# Designing a nanobody against a surface-adhesin E family protein

The target is a surface-adhesin E family protein from Parasutterella sp.

Target sequence: MNPAIRGFNARQNATPAGSNVPMPIFIPPIIAGHNTIQVTNDMYLIKTGMRKQGDKLQFWTLQNHSYTPDSKSAKVQFSVDCLARIYSPIALVTYPELDGKGKQIKSTTFDPKFRPIREKSAMDRLHELLCPKPKN

Starting nanobody, numbered sequentially along the chain: QVQLQESGGGLVQAGGSLRLSCAASGYGIIIEDEGWYRQAPGKEREFVAAITNDEKLKYADSVKGRFTISRDNAKNTVYLQMNSLKPEDTAVYYCAAGGFFSTGFPYWGQGTQVTVSS

Computed backbone of the complex, before any changes:
Amino acid sequence: MNPAIRGFNARQNATPAGSNVPMPIFIPPIIAGHNTIQVTNDMYLIKTGMRKQGDKLQFWTLQNHSYTPDSKSAKVQFSVDCLARIYSPIALVTYPELDGKGKQIKSTTFDPKFRPIREKSAMDRLHELLCPKPKN
Amino acid sequence: QVQLQESGGGLVQAGGSLRLSCAASGYGIIIEDEGWYRQAPGKEREFVAAITNDEKLKYADSVKGRFTISRDNAKNTVYLQMNSLKPEDTAVYYCAAGGFFSTGFPYWGQGTQVTVSS
């Protein structure tokens, strides 16, 4: 990857090596005031659509952030290992309006590439909400 | 709302060392990579070093062996250790960050001046 310009193809609806066709994914709806927990000013945990895959917990967030010029919000699916404190994004779905509103623009899946959860990050807050708190 | 704050710049004699720090705050975005860039007067901004979220390192050829990038995840801080400094290392040094979904590095600090005198 060019460090000055991190590979743009890896951040769009490009399939990881070995696949040219994105698999269909279930994207949980937003039910205003009902199925979300606010994590930051711009990020919400979506309480529905969580599933456990071995030692990993998979869940969706809503983010009021423009990941692409044509979008104002996105739903991002993560996989987290609570004990190891590592995570990976595994799906990105973009929307033209805030709060996941409007017709979905694009959906992209990624092979997991786990990275550490940093203290004071949004993912640290999500880990605290979703995972058992370790003893002192 | 990501904010990046550089520190540790200053004036140093050739052959000396400095350590730059970049503290990140204000998270609504998942940050994957951090890096250091520099810009000397009259030149284009150039890449110096980067560290990915999975700890892979990359350096510009002009600084390999002299500069070391590192990260303290507990402090959410990235460092650039600069050894064997030369006058051509004189520049404003910028911390940069990008997320998994972003193109390039969309988040930048305000820069810190490094001046290497002969």

All structures here are computed, so every effect on binding is a prediction, not a measurement.

## CDR3 and the charged side of CDR1

What does S102R+T103Q in CDR3 do to the starting design? Predicted affinity decreases. The S102 backbone hydrogen-bonds to target R11, which T103 only grazes. The variant cannot be placed reliably, and neither change can be blamed alone.

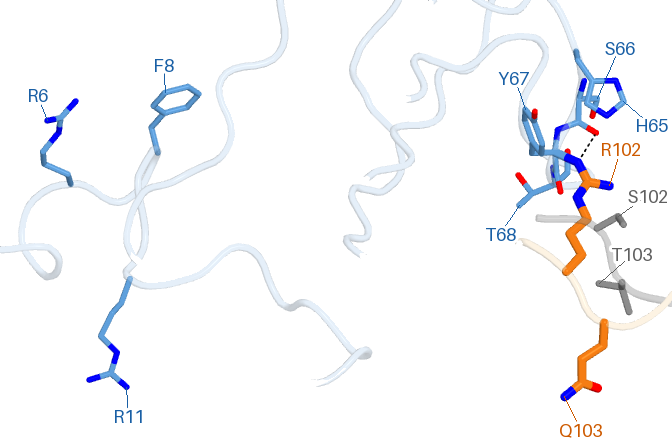
S102R+T103Q near target R11, H65 and Y67, with old side chains gray, new ones orange and target residues blue. Dashes in these pictures mark polar contacts in a single prediction; the discussion ignores those that don't recur across predictions.

How does E32W in CDR1 fare? It is predicted to be deleterious. E32 forms a salt bridge with target R115. The new binding mode is uncertain, but tryptophan has no negative charge to offer, which probably explains the loss.

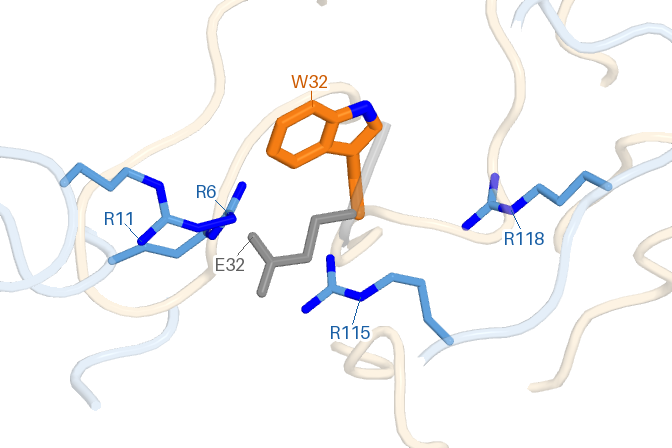
E32W laid onto the earlier pose, near target R11, R115 and R118.

What about Y27L, also in CDR1? It is predicted to be neutral and is not kept. Y27 rests against target S121, whereas leucine only brushes target T40 and A122. The aromatic ring seems dispensable here.

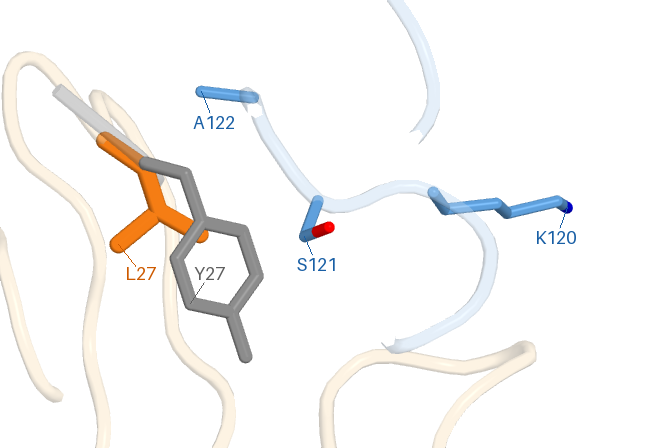
Y27L beside target K120, S121 and A122.

Does G98L in CDR3 make a difference? It ranks level with the current lead, which stays. G98 has no lasting target contact, and the variant's placement is too uncertain to show whether leucine finds one.

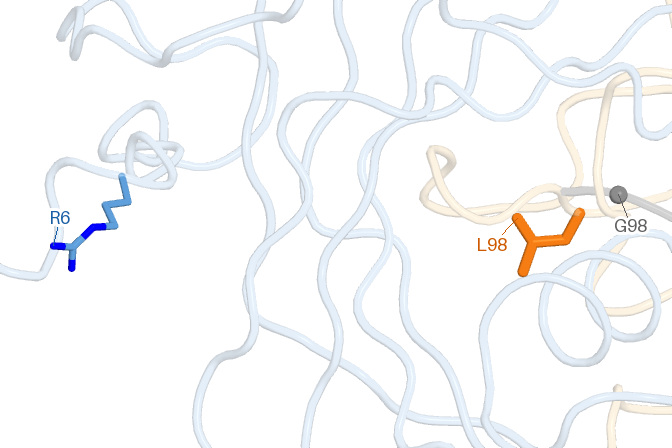
G98L near target R6.

How does Y27F+A50Y+N53M compare? It scores below the current lead. Y27 lies against target S121. In CDR2, N53 meets target R115, while A50 has no consistent partner. Two side chains grow, but without a dependable model the cause remains open.

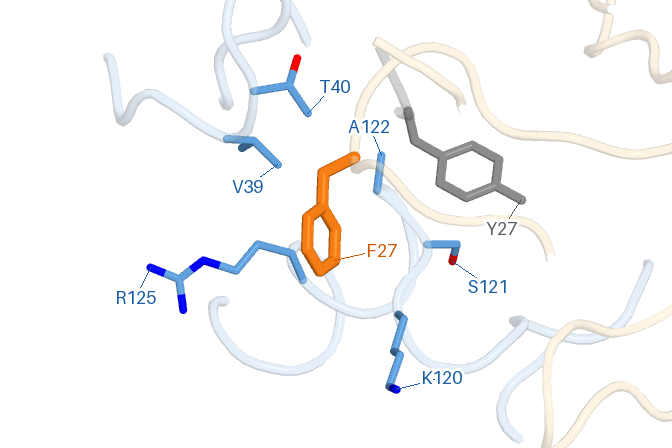
Y27F near target T40, S121, A122 and R125.

## Contacts along the target's strands

What follows from I29T+F100T+F101T? The set is predicted to be harmful. In CDR1, I29 touches target H65. In CDR3, F100 covers target P89 and R115, and F101 covers target Y67, V76, P89, L92 and F110. No clear binding mode emerges, and small, polar threonines are probably poor replacements on this largely nonpolar surface.

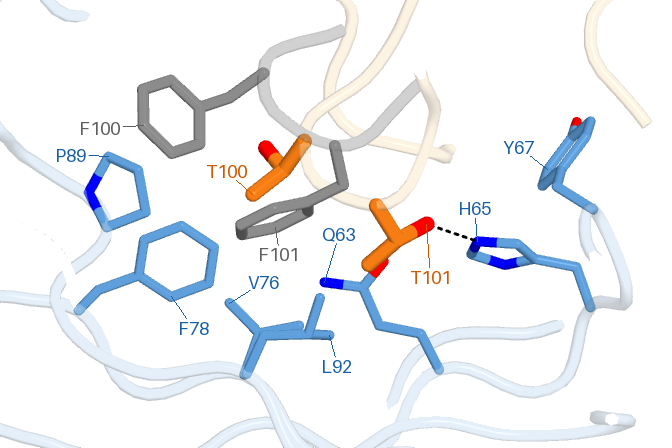
F100T+F101T near target Y67, V76, P89 and L92.

What is the effect of I30V+D54W? Predicted affinity increases greatly, and this becomes the current lead. In CDR1, V30 keeps isoleucine's contacts with target F78, Y87 and M123, adds M43, and hydrogen-bonds through its backbone to target Q63. In CDR2, position 54 trades a salt bridge with target K113 for packing against R115, whose flat charged group suits an aromatic ring.

The nanobody also shifts. Its G28 gains a backbone hydrogen bond to target T40, I29 meets target Q63, and E32 meets target Y87, while F101 leaves target Y67 and P89. The gain may come from this whole rearrangement and cannot be assigned to either change.

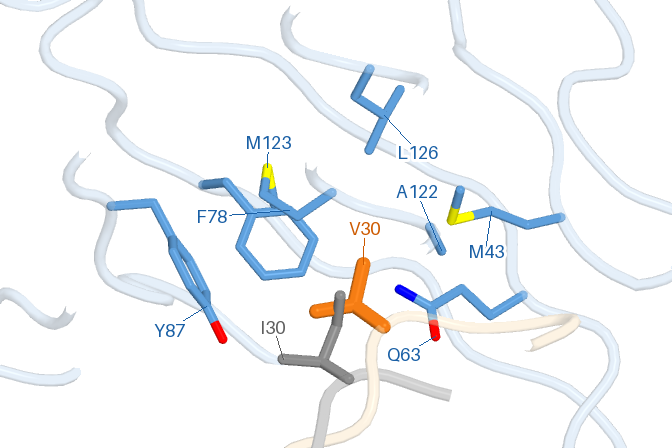
I30V among target M43, Q63, F78, Y87 and M123.

Where does E34D+N53G land? It ranks far lower. E34 in CDR1 forms a salt bridge with target R118, while N53 now only skims target R115. The variant's position is unresolved. Aspartate may be too short for the bridge, or glycine may loosen CDR2.

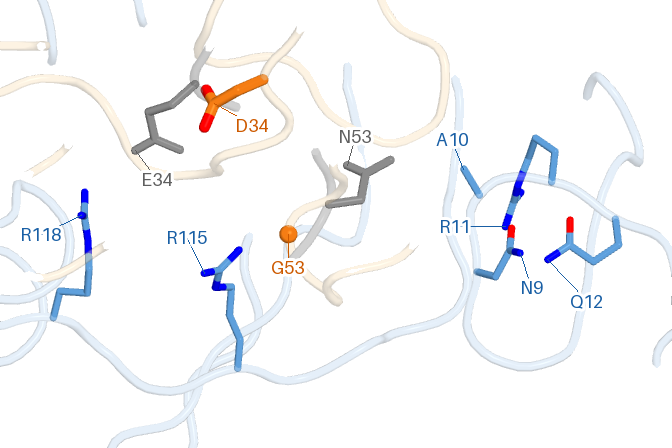
E34D+N53G near target R11, R115 and R118.

And G28A+I31L+G104D? Predicted affinity decreases sharply. The G28 backbone bonds to target T40, I31 lightly contacts target Y87 and R118, and G104 in CDR3 grazes target Y67. No trustworthy complex results. Replacing two glycines could restrict the shapes these loops need, though no change is isolated.

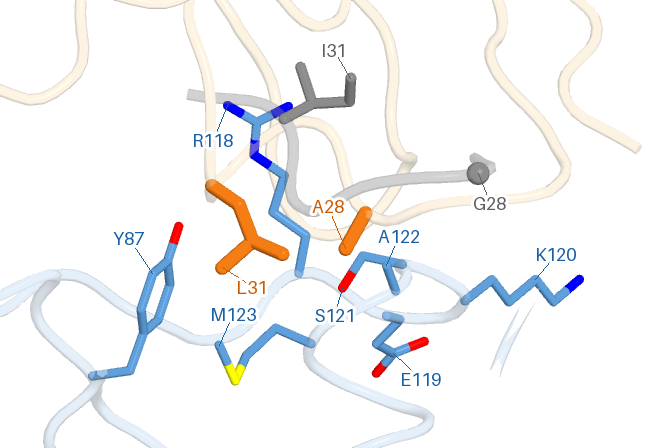
G28A+I31L laid onto the earlier pose, near target Y87, R118 and S121.

## CDR3 and its neighbors

What does F105Y do? It is predicted to be strongly deleterious. F105 in CDR3 leans on target I5. Tyrosine adds only a hydroxyl, yet the variant has no convincing placement, suggesting that a polar group fits badly here.

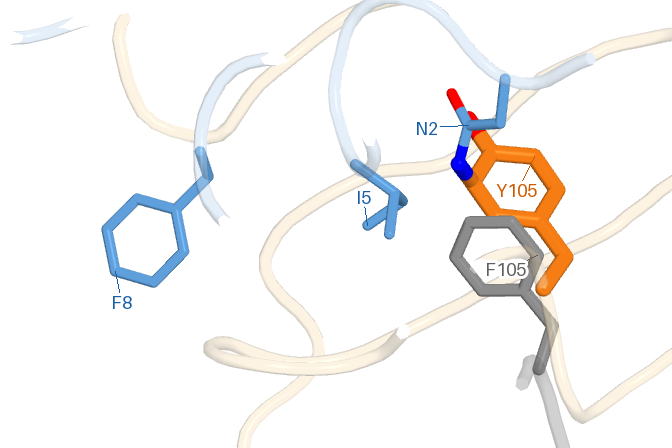
F105Y near target N2, I5 and F8.

How does S102R behave alone? It scores above the current lead and replaces it. Serine by now only brushes target H65, and arginine sits near target K106, a like charge, so local contacts do not explain the gain. The nanobody shifts: W54 reaches target R118 and framework N76 hydrogen-bonds to the backbone of target E119, while V30 loses target M43 and framework R71 loses its packing on target R118.

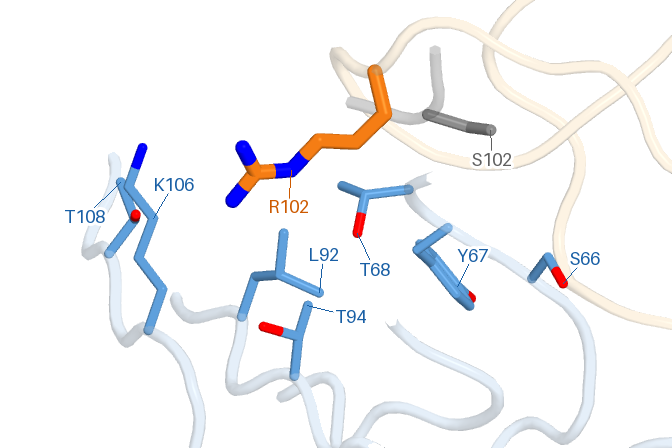
S102R near target Y67, T94 and K106.

What comes of V30F+E32L+Y107P? This round ranks much lower. V30 sits against target F78, Y87 and M123. E32 hydrogen-bonds to target Y87 and pairs with R115, and Y107 in CDR3 hydrogen-bonds to target D42. The new geometry is uncertain, but neither leucine nor proline can make those polar bonds, and phenylalanine may crowd valine's site.

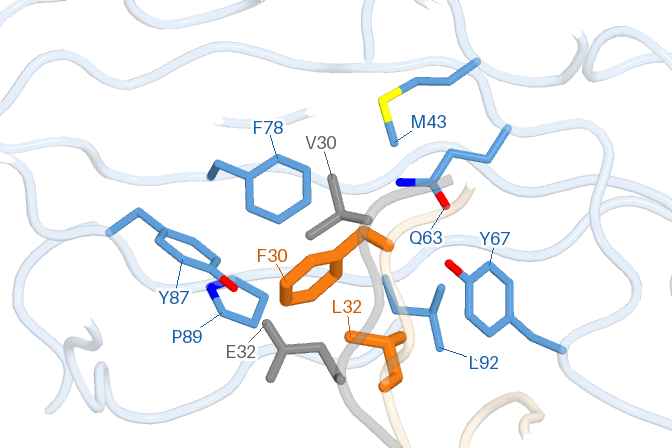
V30F+E32L near target M43, F78 and Y87.

How about I29F+F100V+Y107F? It scores far below the current lead. I29 contacts target Q63 and H65, and F100 contacts target V76 and P89. Y107F removes the hydroxyl that bonds to target D42. With no reliable structure, added bulk, reduced packing and the missing bond all remain possible causes.

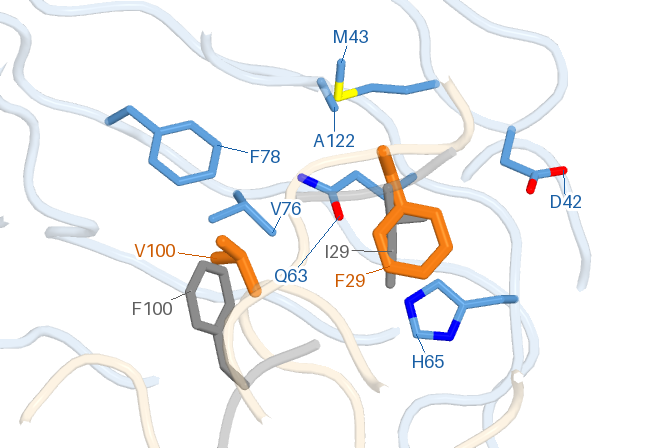
I29F+F100V laid onto the earlier pose, near target Q63, H65 and V76.

## The edges of the interface

What does D33S+E55D+T103Q bring? It is predicted to be beneficial and is carried forward. Position 33 in CDR1 has no stable target contact before or after. D55 in CDR2 keeps glutamate's salt bridge with target K113 but not its packing. Position 103 goes from grazing target Y67 and T68 to grazing T68, S71, L92 and T94, and V30 regains target M43. These small differences do not clearly explain the gain.

R102 and Q103, which ranked lower together in the first round, are now both in the current lead, so their effect appears to depend on the rest of the design.

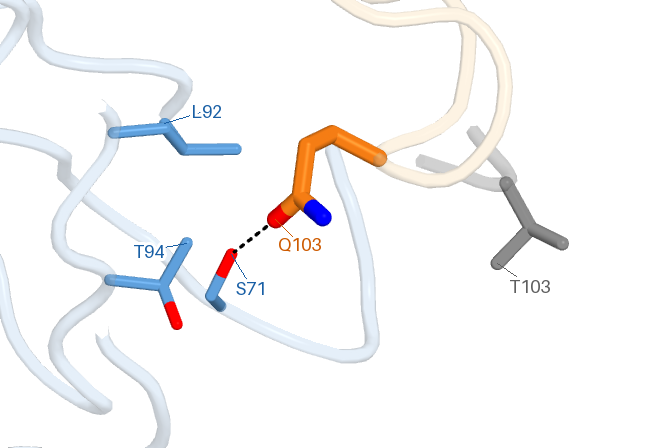
T103Q near target S71, L92 and T94, with the old binder laid onto the new pose.

How does Y27N+F100I+R102H perform? Predicted affinity increases, and all three changes are kept. Y27 lies against target T40, K120, S121 and R125, whereas N27 uses its amide to hydrogen-bond with target R125 and the N41 backbone. I100 retains target V76, P89 and F110 but gives up L92. H102 lightly touches target R11 and H65, ending the like-charge encounter with K106.

As the nanobody shifts, its Q1 and G26 backbones bond to target D42 and R125 respectively, and R71 again meets target R118. Its I29 and Y107 lose target D42, and N73 loses a hydrogen bond to target R118. The new bonds and reduced repulsion may both contribute.

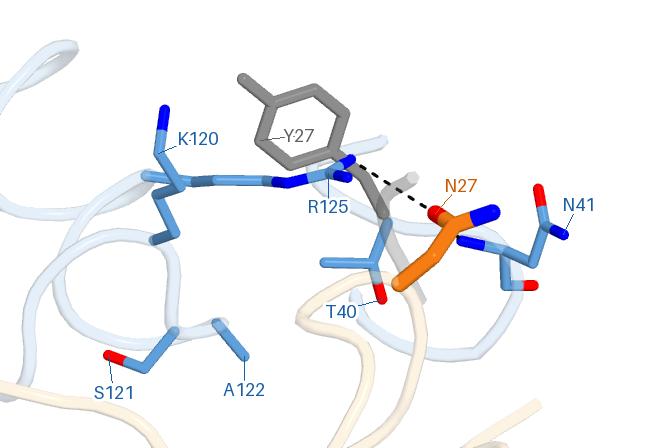
Y27N near target T40, N41, S121 and R125.

What happens with D55W? It is predicted to be very harmful. D55 now has only a faint contact with target K113, and the variant's placement is unclear. Since glutamate and aspartate both serve here, losing the charge or adding bulk beside the binder's W54 may be responsible.

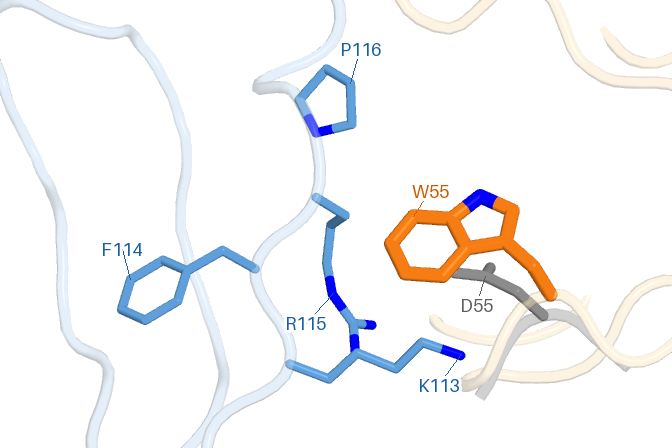
D55W laid onto the earlier pose, near target K113, R115 and P116.

What does F105N give? Predicted affinity decreases steeply. F105 now nestles against target F8 and A10, and no dependable complex is found with asparagine. Together with the tyrosine result, this suggests a preference for a wholly nonpolar side chain.

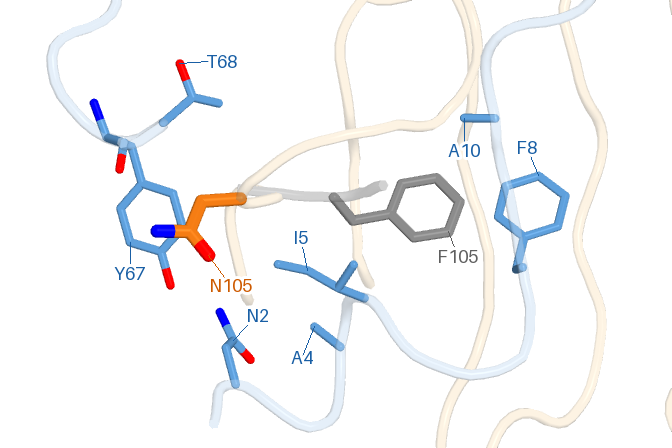
F105N laid onto the earlier pose, near target I5, F8 and A10.

How does G26P+V30A+K56R compare? It ranks far lower. The G26 backbone in CDR1 bonds to target R125, V30 contacts target M43, F78, Y87 and M123, and K56 in CDR2 has no regular partner. The binding mode is undetermined, but proline may distort the loop and alanine may underfill valine's site.

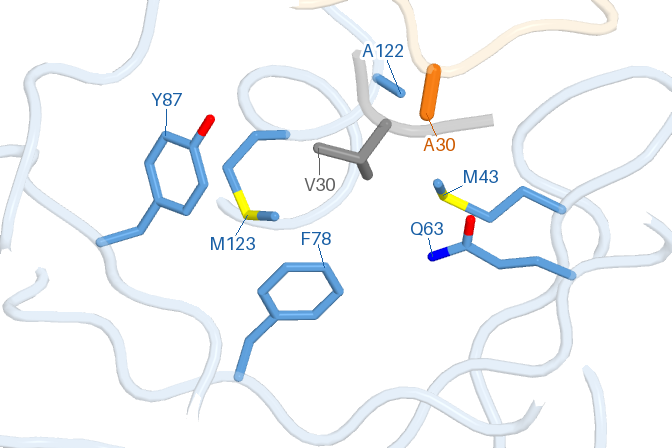
V30A among target M43, F78, Y87 and M123.

## What this target wants

The best design carries Y27N+I30V+D33S+D54W+E55D+F100I+S102H+T103Q. It ranks far higher than the start, and its interface is modeled with confidence.

Final sequence: QVQLQESGGGLVQAGGSLRLSCAASGNGIVIESEGWYRQAPGKEREFVAAITNWDKLKYADSVKGRFTISRDNAKNTVYLQMNSLKPEDTAVYYCAAGGIFHQGFPYWGQGTQVTVSS

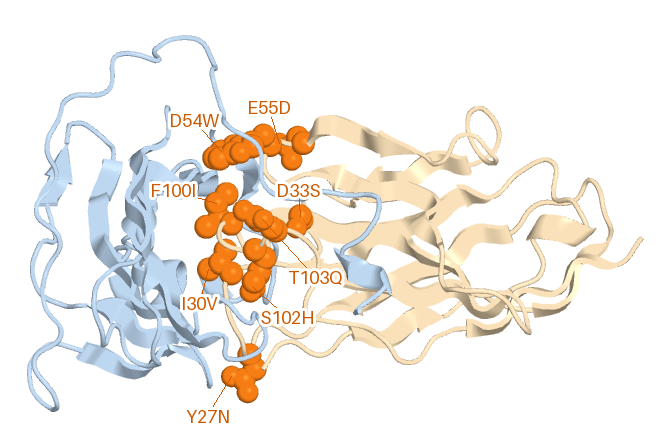
The final complex, with the target pale blue, the binder pale orange and side chains that differ from the start as orange spheres.

The predictions favor nonpolar side chains on the target's hydrophobic patches. Binder V30 sits among target M43, F78, Y87 and M123, I100 and F101 together cover target V76, P89, L92 and F110, and F105 meets target F8 and A10. Binder W54 spreads across target N13, A14, P89, F110, K113 and R115.

Around these, the models favor glutamates at binder 32 and 34 opposite target R115 and R118, and an acidic residue at 55. The binder's G26, N27 and G28 supply hydrogen bonds to target R125, N41 and T40.

The clearest things to avoid, each tested alone, are tryptophan at binder 32 or 55 and tyrosine or asparagine at 105. Evidence from combined changes, which is less direct, also argues against phenylalanine or alanine at 30, threonine at 100 or 101, valine at 100, shortening E34, and replacing G26 or G28.